The target is a bacterial nucleotidyltransferase: MHPLIETHRDELKALALRFRVRSIKVFGSMARDDGDESSDVDLLVEAEPGTSGFVLGEMQMEAQDLLGRPVDLVTPAALHPLVRARVLDEARSL

The starting antibody Fv, numbered sequentially along each chain: VH: QVQLQQSGPRLVRPSQTLSLTCAISGDSSSTRYFFVSWIRQSPSRGLEWLGRTILFGRWTNDYAVSVKSRITVNPDTSRNQFTLQLNSVTPEDTALYYCARDSLLTFGPPIWGQGTLVTVSS VL: QSALTQPASVSGSPGQSITISCTGTSSDVEGYDYVSWYQQHPDKAPKVLLYEVSKRPSGVSSRFSGSKSGNTASLTISGLQAEDQADYHCSSLSPSGEQVFGGGTKLTVL

Predicted structure:
Amino acid sequence: MHPLIETHRDELKALALRFRVRSIKVFGSMARDDGDESSDVDLLVEAEPGTSGFVLGEMQMEAQDLLGRPVDLVTPAALHPLVRARVLDEARSL
Amino acid sequence: QVQLQQSGPRLVRPSQTLSLTCAISGDSSSTRYFFVSWIRQSPSRGLEWLGRTILFGRWTNDYAVSVKSRITVNPDTSRNQFTLQLNSVTPEDTALYYCARDSLLTFGPPIWGQGTLVTVSS
Amino acid sequence: QSALTQPASVSGSPGQSITISCTGTSSDVEGYDYVSWYQQHPDKAPKVLLYEVSKRPSGVSSRFSGSKSGNTASLTISGLQAEDQADYHCSSLSPSGEQVFGGGTKLTVL
């Protein structure tokens, strides 16, 4: 897990609670040992049923402000079927 | 906005290699996880998917079984381009060829190129 | 491939609703949750009308709706208009991840 994520782990968990998501995980380069200082942050969230895209977009913007990096925040349902299994296997819990 | 511009020869001789290029342009296409597909259309076969190049951590390719022995789809990251090569063409490969780009992480429809009509003829 | 079966043609009058079916040839085709529909006018590239069975891209009229029941997906066009006269294609993913298309349906507006 990249140090940027470890440094902000508690803040990301608090963000998840405020937005009522069931889980928040990291995938991509930040979950692998190959992220750099310019790497984007990829977050996988399981939101409560009925959570709107506007709510998740707001969470994404707040995560970007918190981390100082571009953030991609997605749900399992948003993942293309070609990569869904790989992302779910790679993702690591905060 | 992302745009796809296709290029390549419009006439190819039988037994030769058909080679087409799909160039991606746009001022904020920062998606790191995507794929580019090649699809062709002919009166006799309709729409037919040929293959794709996928960026997800690394580049991988998938090819349709019907053309797998003759096809290569590759990225040219130095030029932000994607190529289709189809070897040993016959007149049955005459078609309108499209490239299309999809995101792997966000909702949205694919973005299609304008199409390139390729005729395979002596 | 011809893994997806569509009627060759369908017709309707302005103001009516019509439905175009897209049926898989195998019950193990999981891609019916990832059904897309395309509209194609003569000499134009296909345009995405629906993806993931029923989702509409921005700019697509709510007159186009999609559904799925069992091994059959359906495109419904309500309030039929003359400009809806076109070819309509369904598409999905095979279990091996290949994109597959139906044979297409010619819609005639009378």
């Amino acid at each position: 897990m990249h140090p940027l994520i470890e440094t902000h782990r508690d803040e990301l968990k608090a963000l998840a609670l405020r937005f009522r998501v069931r889980s928040i995980k990291v995938f991509g380069s930040m979950a692998r040992d190959d992220g750099d200082e310019s790497s984007d942050v990829d977050l996988l969230v399981e939101a409560e049923p009925g959570t709107s895209g506007f709510v998740l977009g707001e969470m994404q913007m707040e995560a970007q402000d918190l981390l100082g990096r571009p953030v991609d925040l997605v749900t399992p349902a948003a993942l293309h079927p070609l990569v869904r299994a790989r992302v779910l296997d790679e993702a690591r819990s905060l | 906005q992302v745009q796809l511009q296709q290029s390549g020869p419009r006439l190819v001789r039988p037994s030769q290699t058909l080679s087409l290029t799909c160039a991606i342009s746009g001022d904020s296409s920062s998606t790191r996880y995507f794929f580019v597909s090649w699809i062709r259309q002919s009166p006799s076969r309709g729409l037919e998917w040929l293959g794709r190049t996928i960026l997800f951590g690394r580049w991988t390719n998938d090819y349709a079984v019907s053309v797998k022995s003759r096809i290569t789809v590759n990225p040219d990251t130095s030029r932000n381009q994607f190529t289709l090569q189809l070897n040993s063409v016959t007149p049955e490969d005459t078609a309108l060829y499209y490239c299309a780009r999809d995101s792997l992480l966000t909702f949205g429809p694919p973005i299609w190129g304008q199409g390139t009509l390729v005729t395979v003829s002596s | 491939q011809s893994a997806l079966t569509q009627p060759a043609s369908v017709s309707g009058s302005p103001g009516q609703s019509i439905t175009i079916s897209c049926t898989g040839t195998s019950s193990d085709v999981e891609g019916y949750d990832y059904v897309s529909w395309y509209q194609q006018h003569p000499d134009k590239a296909p345009k995405v009308l629906l993806y993931e069975v029923s989702k509409r891209p921005s700019g697509v009229s709510s007159r186009f709706s999609g559904s799925k029941s069992g091994n059959t997906a359906s495109l419904t066009i309500s309030g039929l208009q003359a400009e809806d006269q076109a070819d309509y294609h369904c598409s999905s993913l095979s279990p091996s991840g290949e994109q597959v298309f139906g044979g297409g349906t010619k819609l005639t507006v009378l």

All structures and effects on binding described here are computed predictions rather than measurements.

Problem 1. What is the predicted binding consequence of VH R32I with VH S103P?

Solution. Decline. The drop is large, and the variant cannot be placed reliably on the target. VH R32 in CDR-H1 forms salt bridges with target D40, D42 and D72, which isoleucine cannot replace. Proline may also distort CDR-H3, so neither swap takes sole blame. The starting design remains the template, the best so far.

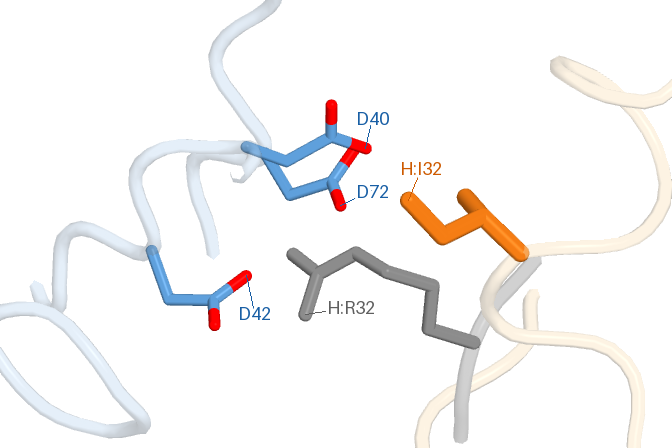
VH R32I beside target D40, D42 and D72, with the old side chain gray, the new orange and target residues blue. Each close-up shows one of several predicted models, with close polar atoms joined by dashes; the description keeps to bonds found in a majority of the models.

Problem 2. Describe the change in predicted affinity resulting from VH T106G.

Solution. Predicted affinity rises. Threonine in CDR-H3 only grazes target A78, whereas glycine makes a backbone-to-backbone hydrogen bond with it. Removing the branched side chain may let the loop settle closer. VL Y32 also gains packing against target P81. This variant becomes the template.

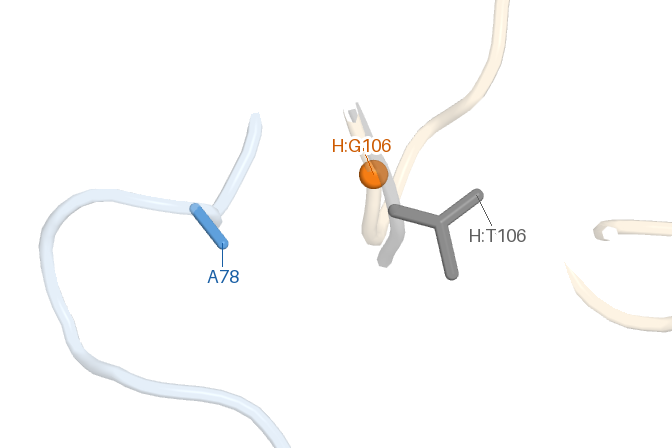
VH T106G beside target A78.

Problem 3. Explain what VH F35E does to modelled binding.

Solution. It severely impairs predicted binding, leaving no dependable pose. VH F35 in CDR-H1 rests against target H80 and L82. Glutamate removes the aromatic ring and probably buries a charge beside the leucine.

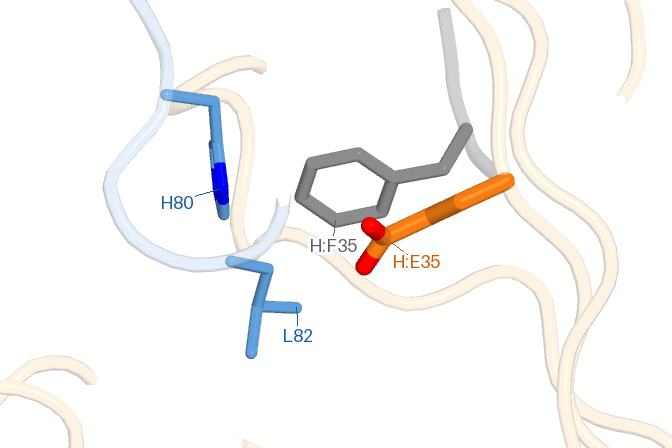
VH F35E beside target H80 and L82.

Problem 4. Can you tell whether VH F35A with VH F107S damages the interface?

Solution. Yes, predicted binding suffers. Alanine loses the contacts with target H80 and L82, and serine merely brushes target A78, where phenylalanine packs. Both small side chains presumably leave nonpolar surface uncovered.

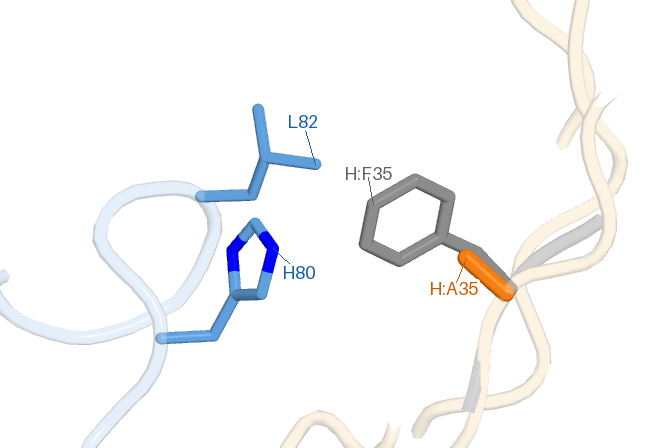
VH F35A beside target H80 and L82.

Problem 5. Does predicted binding survive VH F56Y with VL G97L intact?

Solution. Yes, and it is predicted to improve. In CDR-H2, tyrosine keeps target V83 and V87, trades packing on R86 for F27 and E90, and hydrogen-bonds to E90, which suits its hydroxyl. In CDR-L3, leucine packs against target L82, which glycine scarcely reaches. VH I54 and L104 close on L82 too. Either swap could be responsible, and both enter the template.

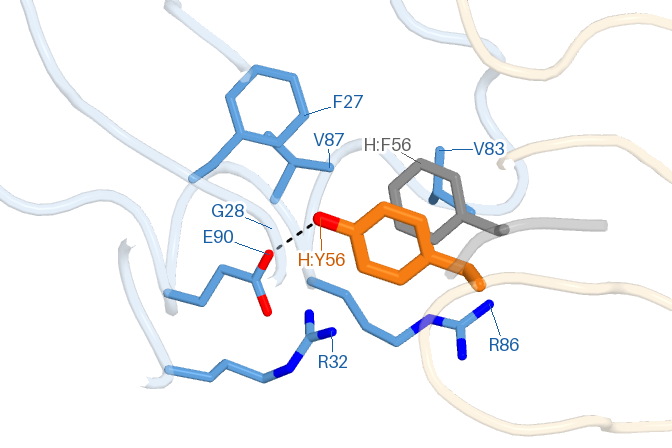
VH F56Y among target F27, V83, R86, V87 and E90.

Problem 6. Give a verdict on the predicted effect of VH R52Y, L104V, G106R and F107R together.

Solution. Decline. VH Y52 still meets target L82, but the shorter VH V104 loses packing on H80 and L82 while keeping its backbone bond. VH R106 bonds to the backbone of target A77 yet sits near R84, which may repel it. VH R107 exchanges packing on target D72 and V74 for a D72 salt bridge, apparently too little compensation.

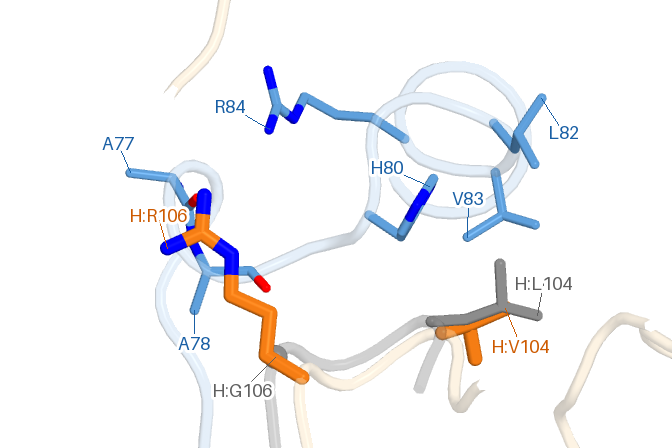
VH L104V and G106R near target A77, H80, L82 and R84.

Problem 7. How does predicted affinity change with VH I54Y, G57S, S103E and L105I?

Solution. Predicted affinity rises. VH Y54 keeps target L82 and adds a hydrogen bond to R86. Where VH L105 meets target F27 and D72, isoleucine fits against F27, V74, L79 and V83, a wholly hydrophobic set. VH S57 and E103 make only glancing contact, while VH F107 shifts back to target A77 and A78. The tyrosine and isoleucine are plausible contributors, but the four swaps come together, and all join the template.

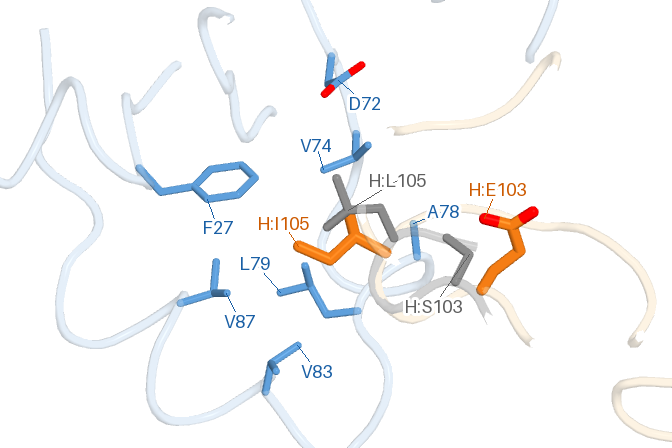
VH L105I and S103E near target F27, V74, L79 and V83.

Problem 8. What do VH F35A and F107S, with VL S94T and L97Y, do to modelled binding?

Solution. They impair predicted binding. The VH swaps again give up packing, here on target H80, L82, A77 and A78. VL Y97 reaches target P81 as well as L82, which does not rescue the variant. VL position 94 makes no lasting contact either way.

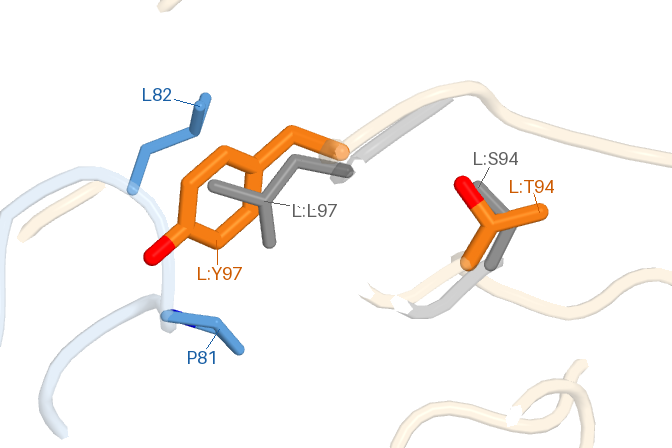
VL L97Y and S94T with target P81 and L82.

Problem 9. Would you expect VH R58F with VH L104I to damage the interface?

Solution. Yes, binding is predicted to suffer. VH F58 gains packing on target R86, where arginine has no stable contact. VH I104 keeps the backbone bond to target H80 and the contact with V83, but packs against H80 instead of L82. These contacts do not clearly explain the loss.

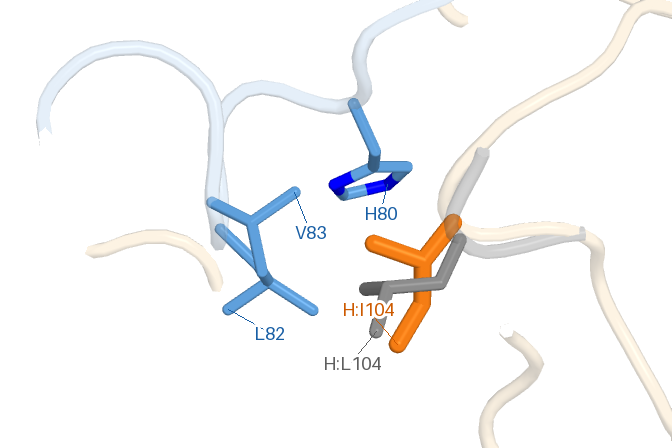
VH L104I beside target H80, L82 and V83.

Problem 10. Does modelled binding come through VH Y56Q with VL L93Y intact?

Solution. No, it is predicted to weaken sharply, and no reliable pose emerges. VH Y56 lies along target V83, R86, V87 and E90, while VL L93 sits against target H80 and P81. Glutamine lacks the broad ring, and tyrosine may crowd the leucine's site, though either explanation is an inference.

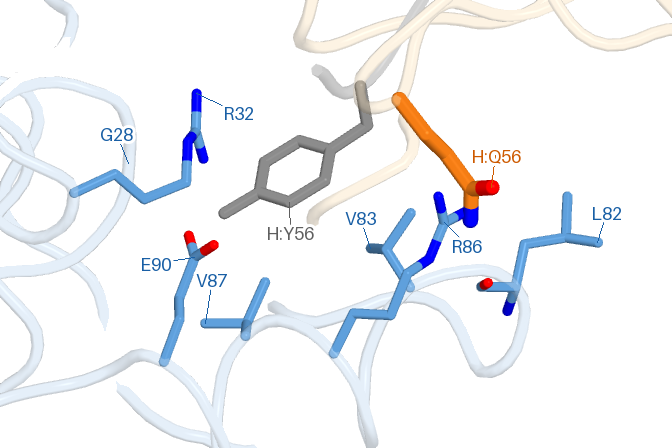
VH Y56Q, laid onto the template's pose, near target V83, R86, V87 and E90.

Problem 11. Sum up the predicted binding consequence of VH Y33M.

Solution. Decline. VH Y33 in CDR-H1 packs against target D42 and hydrogen-bonds to it. Methionine has no hydroxyl to offer the carboxylate and holds no steady contact, which probably explains the loss. VH T31 also loses its packing on target D72.

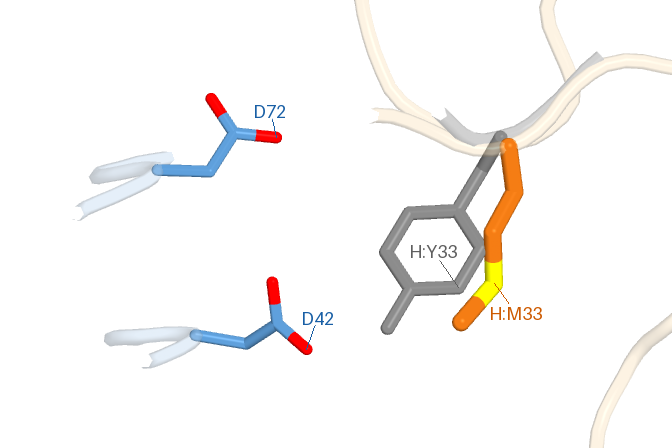
VH Y33M beside target D42 and D72.

Problem 12. Describe the change in predicted affinity from VH R52Y with VH Y56H.

Solution. Predicted affinity falls steeply. Histidine retains target V83, R86 and V87 but loses both packing and the hydrogen bond at E90, perhaps because it is shorter. VH Y52 preserves contact with target L82, yet both variants carrying it fare worse, so it may share the blame.

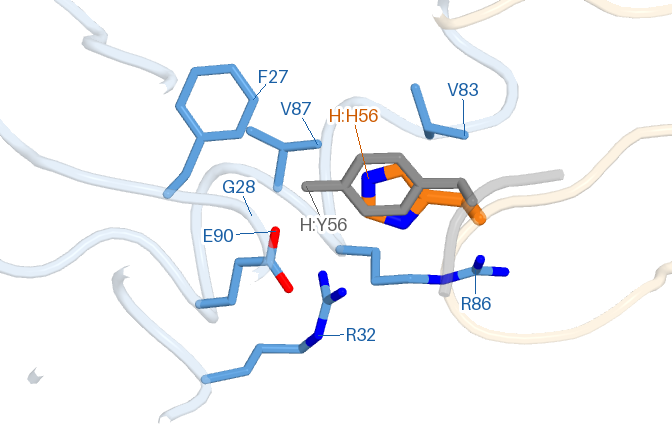
VH Y56H among target V83, R86, V87 and E90.

Problem 13. Explain what VH I105L does to computed binding.

Solution. It impairs predicted binding. Leucine keeps target F27 but loses V74, L79 and V83, and VH T31 slips off target D72. Leucine and isoleucine are equal in size, so this hydrophobic patch appears to prefer branching close to the backbone. This lone reversal supports a role for VH L105I in the earlier gain.

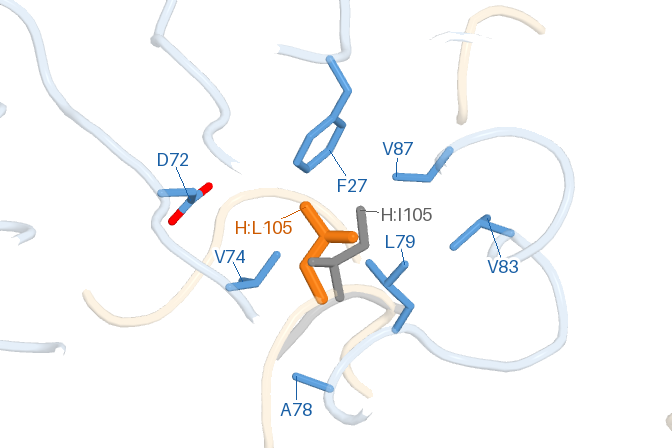
VH I105L among target F27, V74, L79 and V83.

Problem 14. Can you tell whether VL Y32H damages the interface?

Solution. No, predicted binding holds about level. Histidine in CDR-L1 gives up the tyrosine's packing on target P81. VL L93 also loses P81, but VL L97 picks it up, possibly compensating. The template keeps its tyrosine.

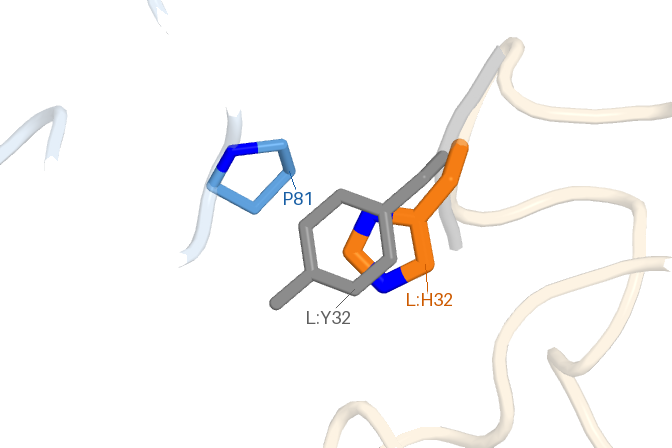
VL Y32H beside target P81.

Problem 15. Does predicted binding survive VH F107V intact?

Solution. Yes, it is predicted to stay essentially intact. Valine loses target A77 but still packs against A78, suggesting that a modest nonpolar contact suffices here. The template is unchanged.

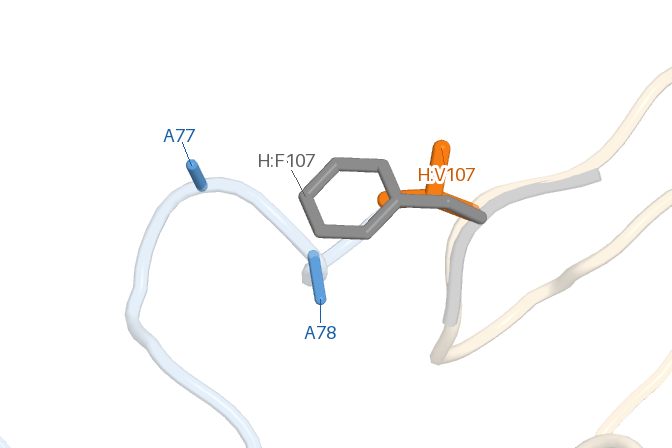
VH F107V beside target A77 and A78.

Problem 16. Which verdict describes the predicted effect of VH Y54W, R58Y, G106S and F107I?

Solution. Decline. VH W54 spreads over target L82, V83 and R86 but loses the hydrogen bond to R86, which VH Y58 now engages. VH S106 keeps the backbone bond to target A78, while VH I107 loses A77 and A78. With further hydrogen bonds gained elsewhere, the contacts leave the result unexplained.

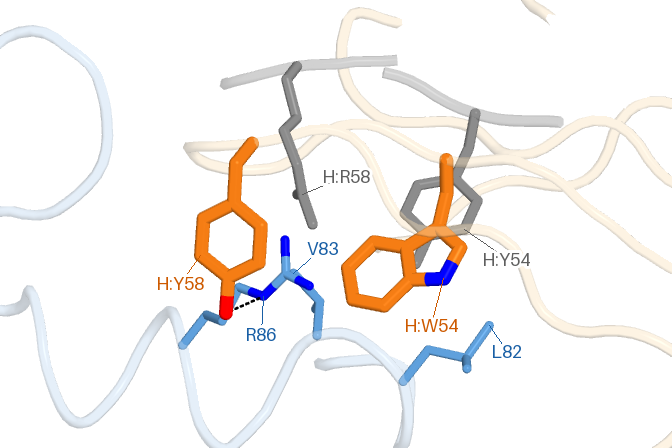
VH Y54W and R58Y beside target L82, V83 and R86.

Problem 17. How does predicted affinity respond to VH Y56F, I105L and F107S with VL Y34F?

Solution. Predicted affinity falls a long way. VH F56 loses target E90, VH L105 retains only F27, and VH S107 leaves A77 and A78. VL F34 still packs against target H80 and P81. VH I105L is unfavorable alone, and the other swaps probably deepen the loss.

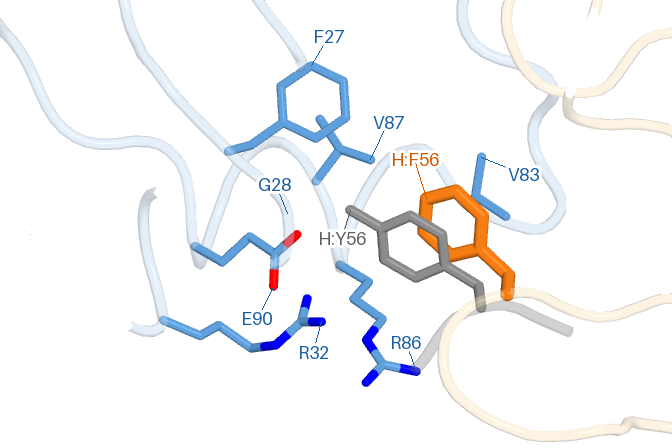
VH Y56F among target V83, R86, V87 and E90.

The best design overall is the variant from Problem 7, predicted to bind far better than the start. It carries VH I54Y, F56Y, G57S, S103E, L105I and T106G, plus VL G97L.

Its sequence is: VH: QVQLQQSGPRLVRPSQTLSLTCAISGDSSSTRYFFVSWIRQSPSRGLEWLGRTYLYSRWTNDYAVSVKSRITVNPDTSRNQFTLQLNSVTPEDTALYYCARDELIGFGPPIWGQGTLVTVSS VL: QSALTQPASVSGSPGQSITISCTGTSSDVEGYDYVSWYQQHPDKAPKVLLYEVSKRPSGVSSRFSGSKSGNTASLTISGLQAEDQADYHCSSLSPSLEQVFGGGTKLTVL

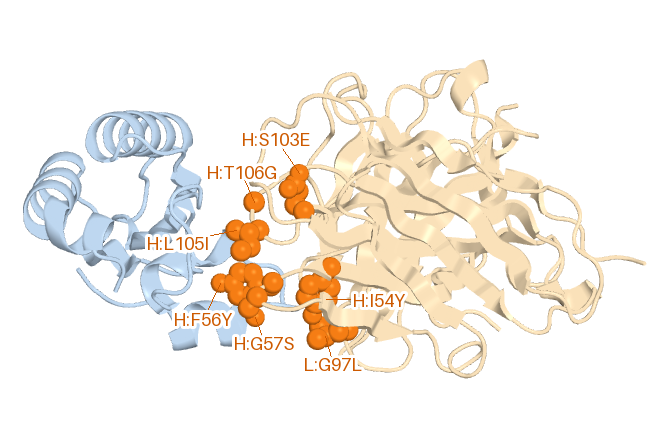
The final complex, with the target pale blue, the binder pale orange and side chains that differ from the start as orange spheres.

The predictions favor a binder that pairs polar anchors with closely fitted hydrophobic packing. Target D40, D42 and D72 suit a positive VH R32, with VH Y33 offering a hydroxyl to D42. Target H80, P81 and L82 suit aromatic and aliphatic neighbors such as VH F35 and L104 and VL L93 and L97. The patch of target F27, V74, L79 and V83 prefers isoleucine at VH 105, beside a glycine at VH 106 whose backbone bonds to A78. Tyrosines at VH 54 and 56 combine packing with hydrogen bonds to the target helix at R86 and E90.

The predictions tolerate histidine at VL 32 and valine at VH 107. They disfavor glutamate at VH 35, methionine at VH 33 and leucine at VH 105. On the less direct evidence of combined swaps, they also argue against replacing VH R32, Y56 or L104, or putting positive charge near target R84.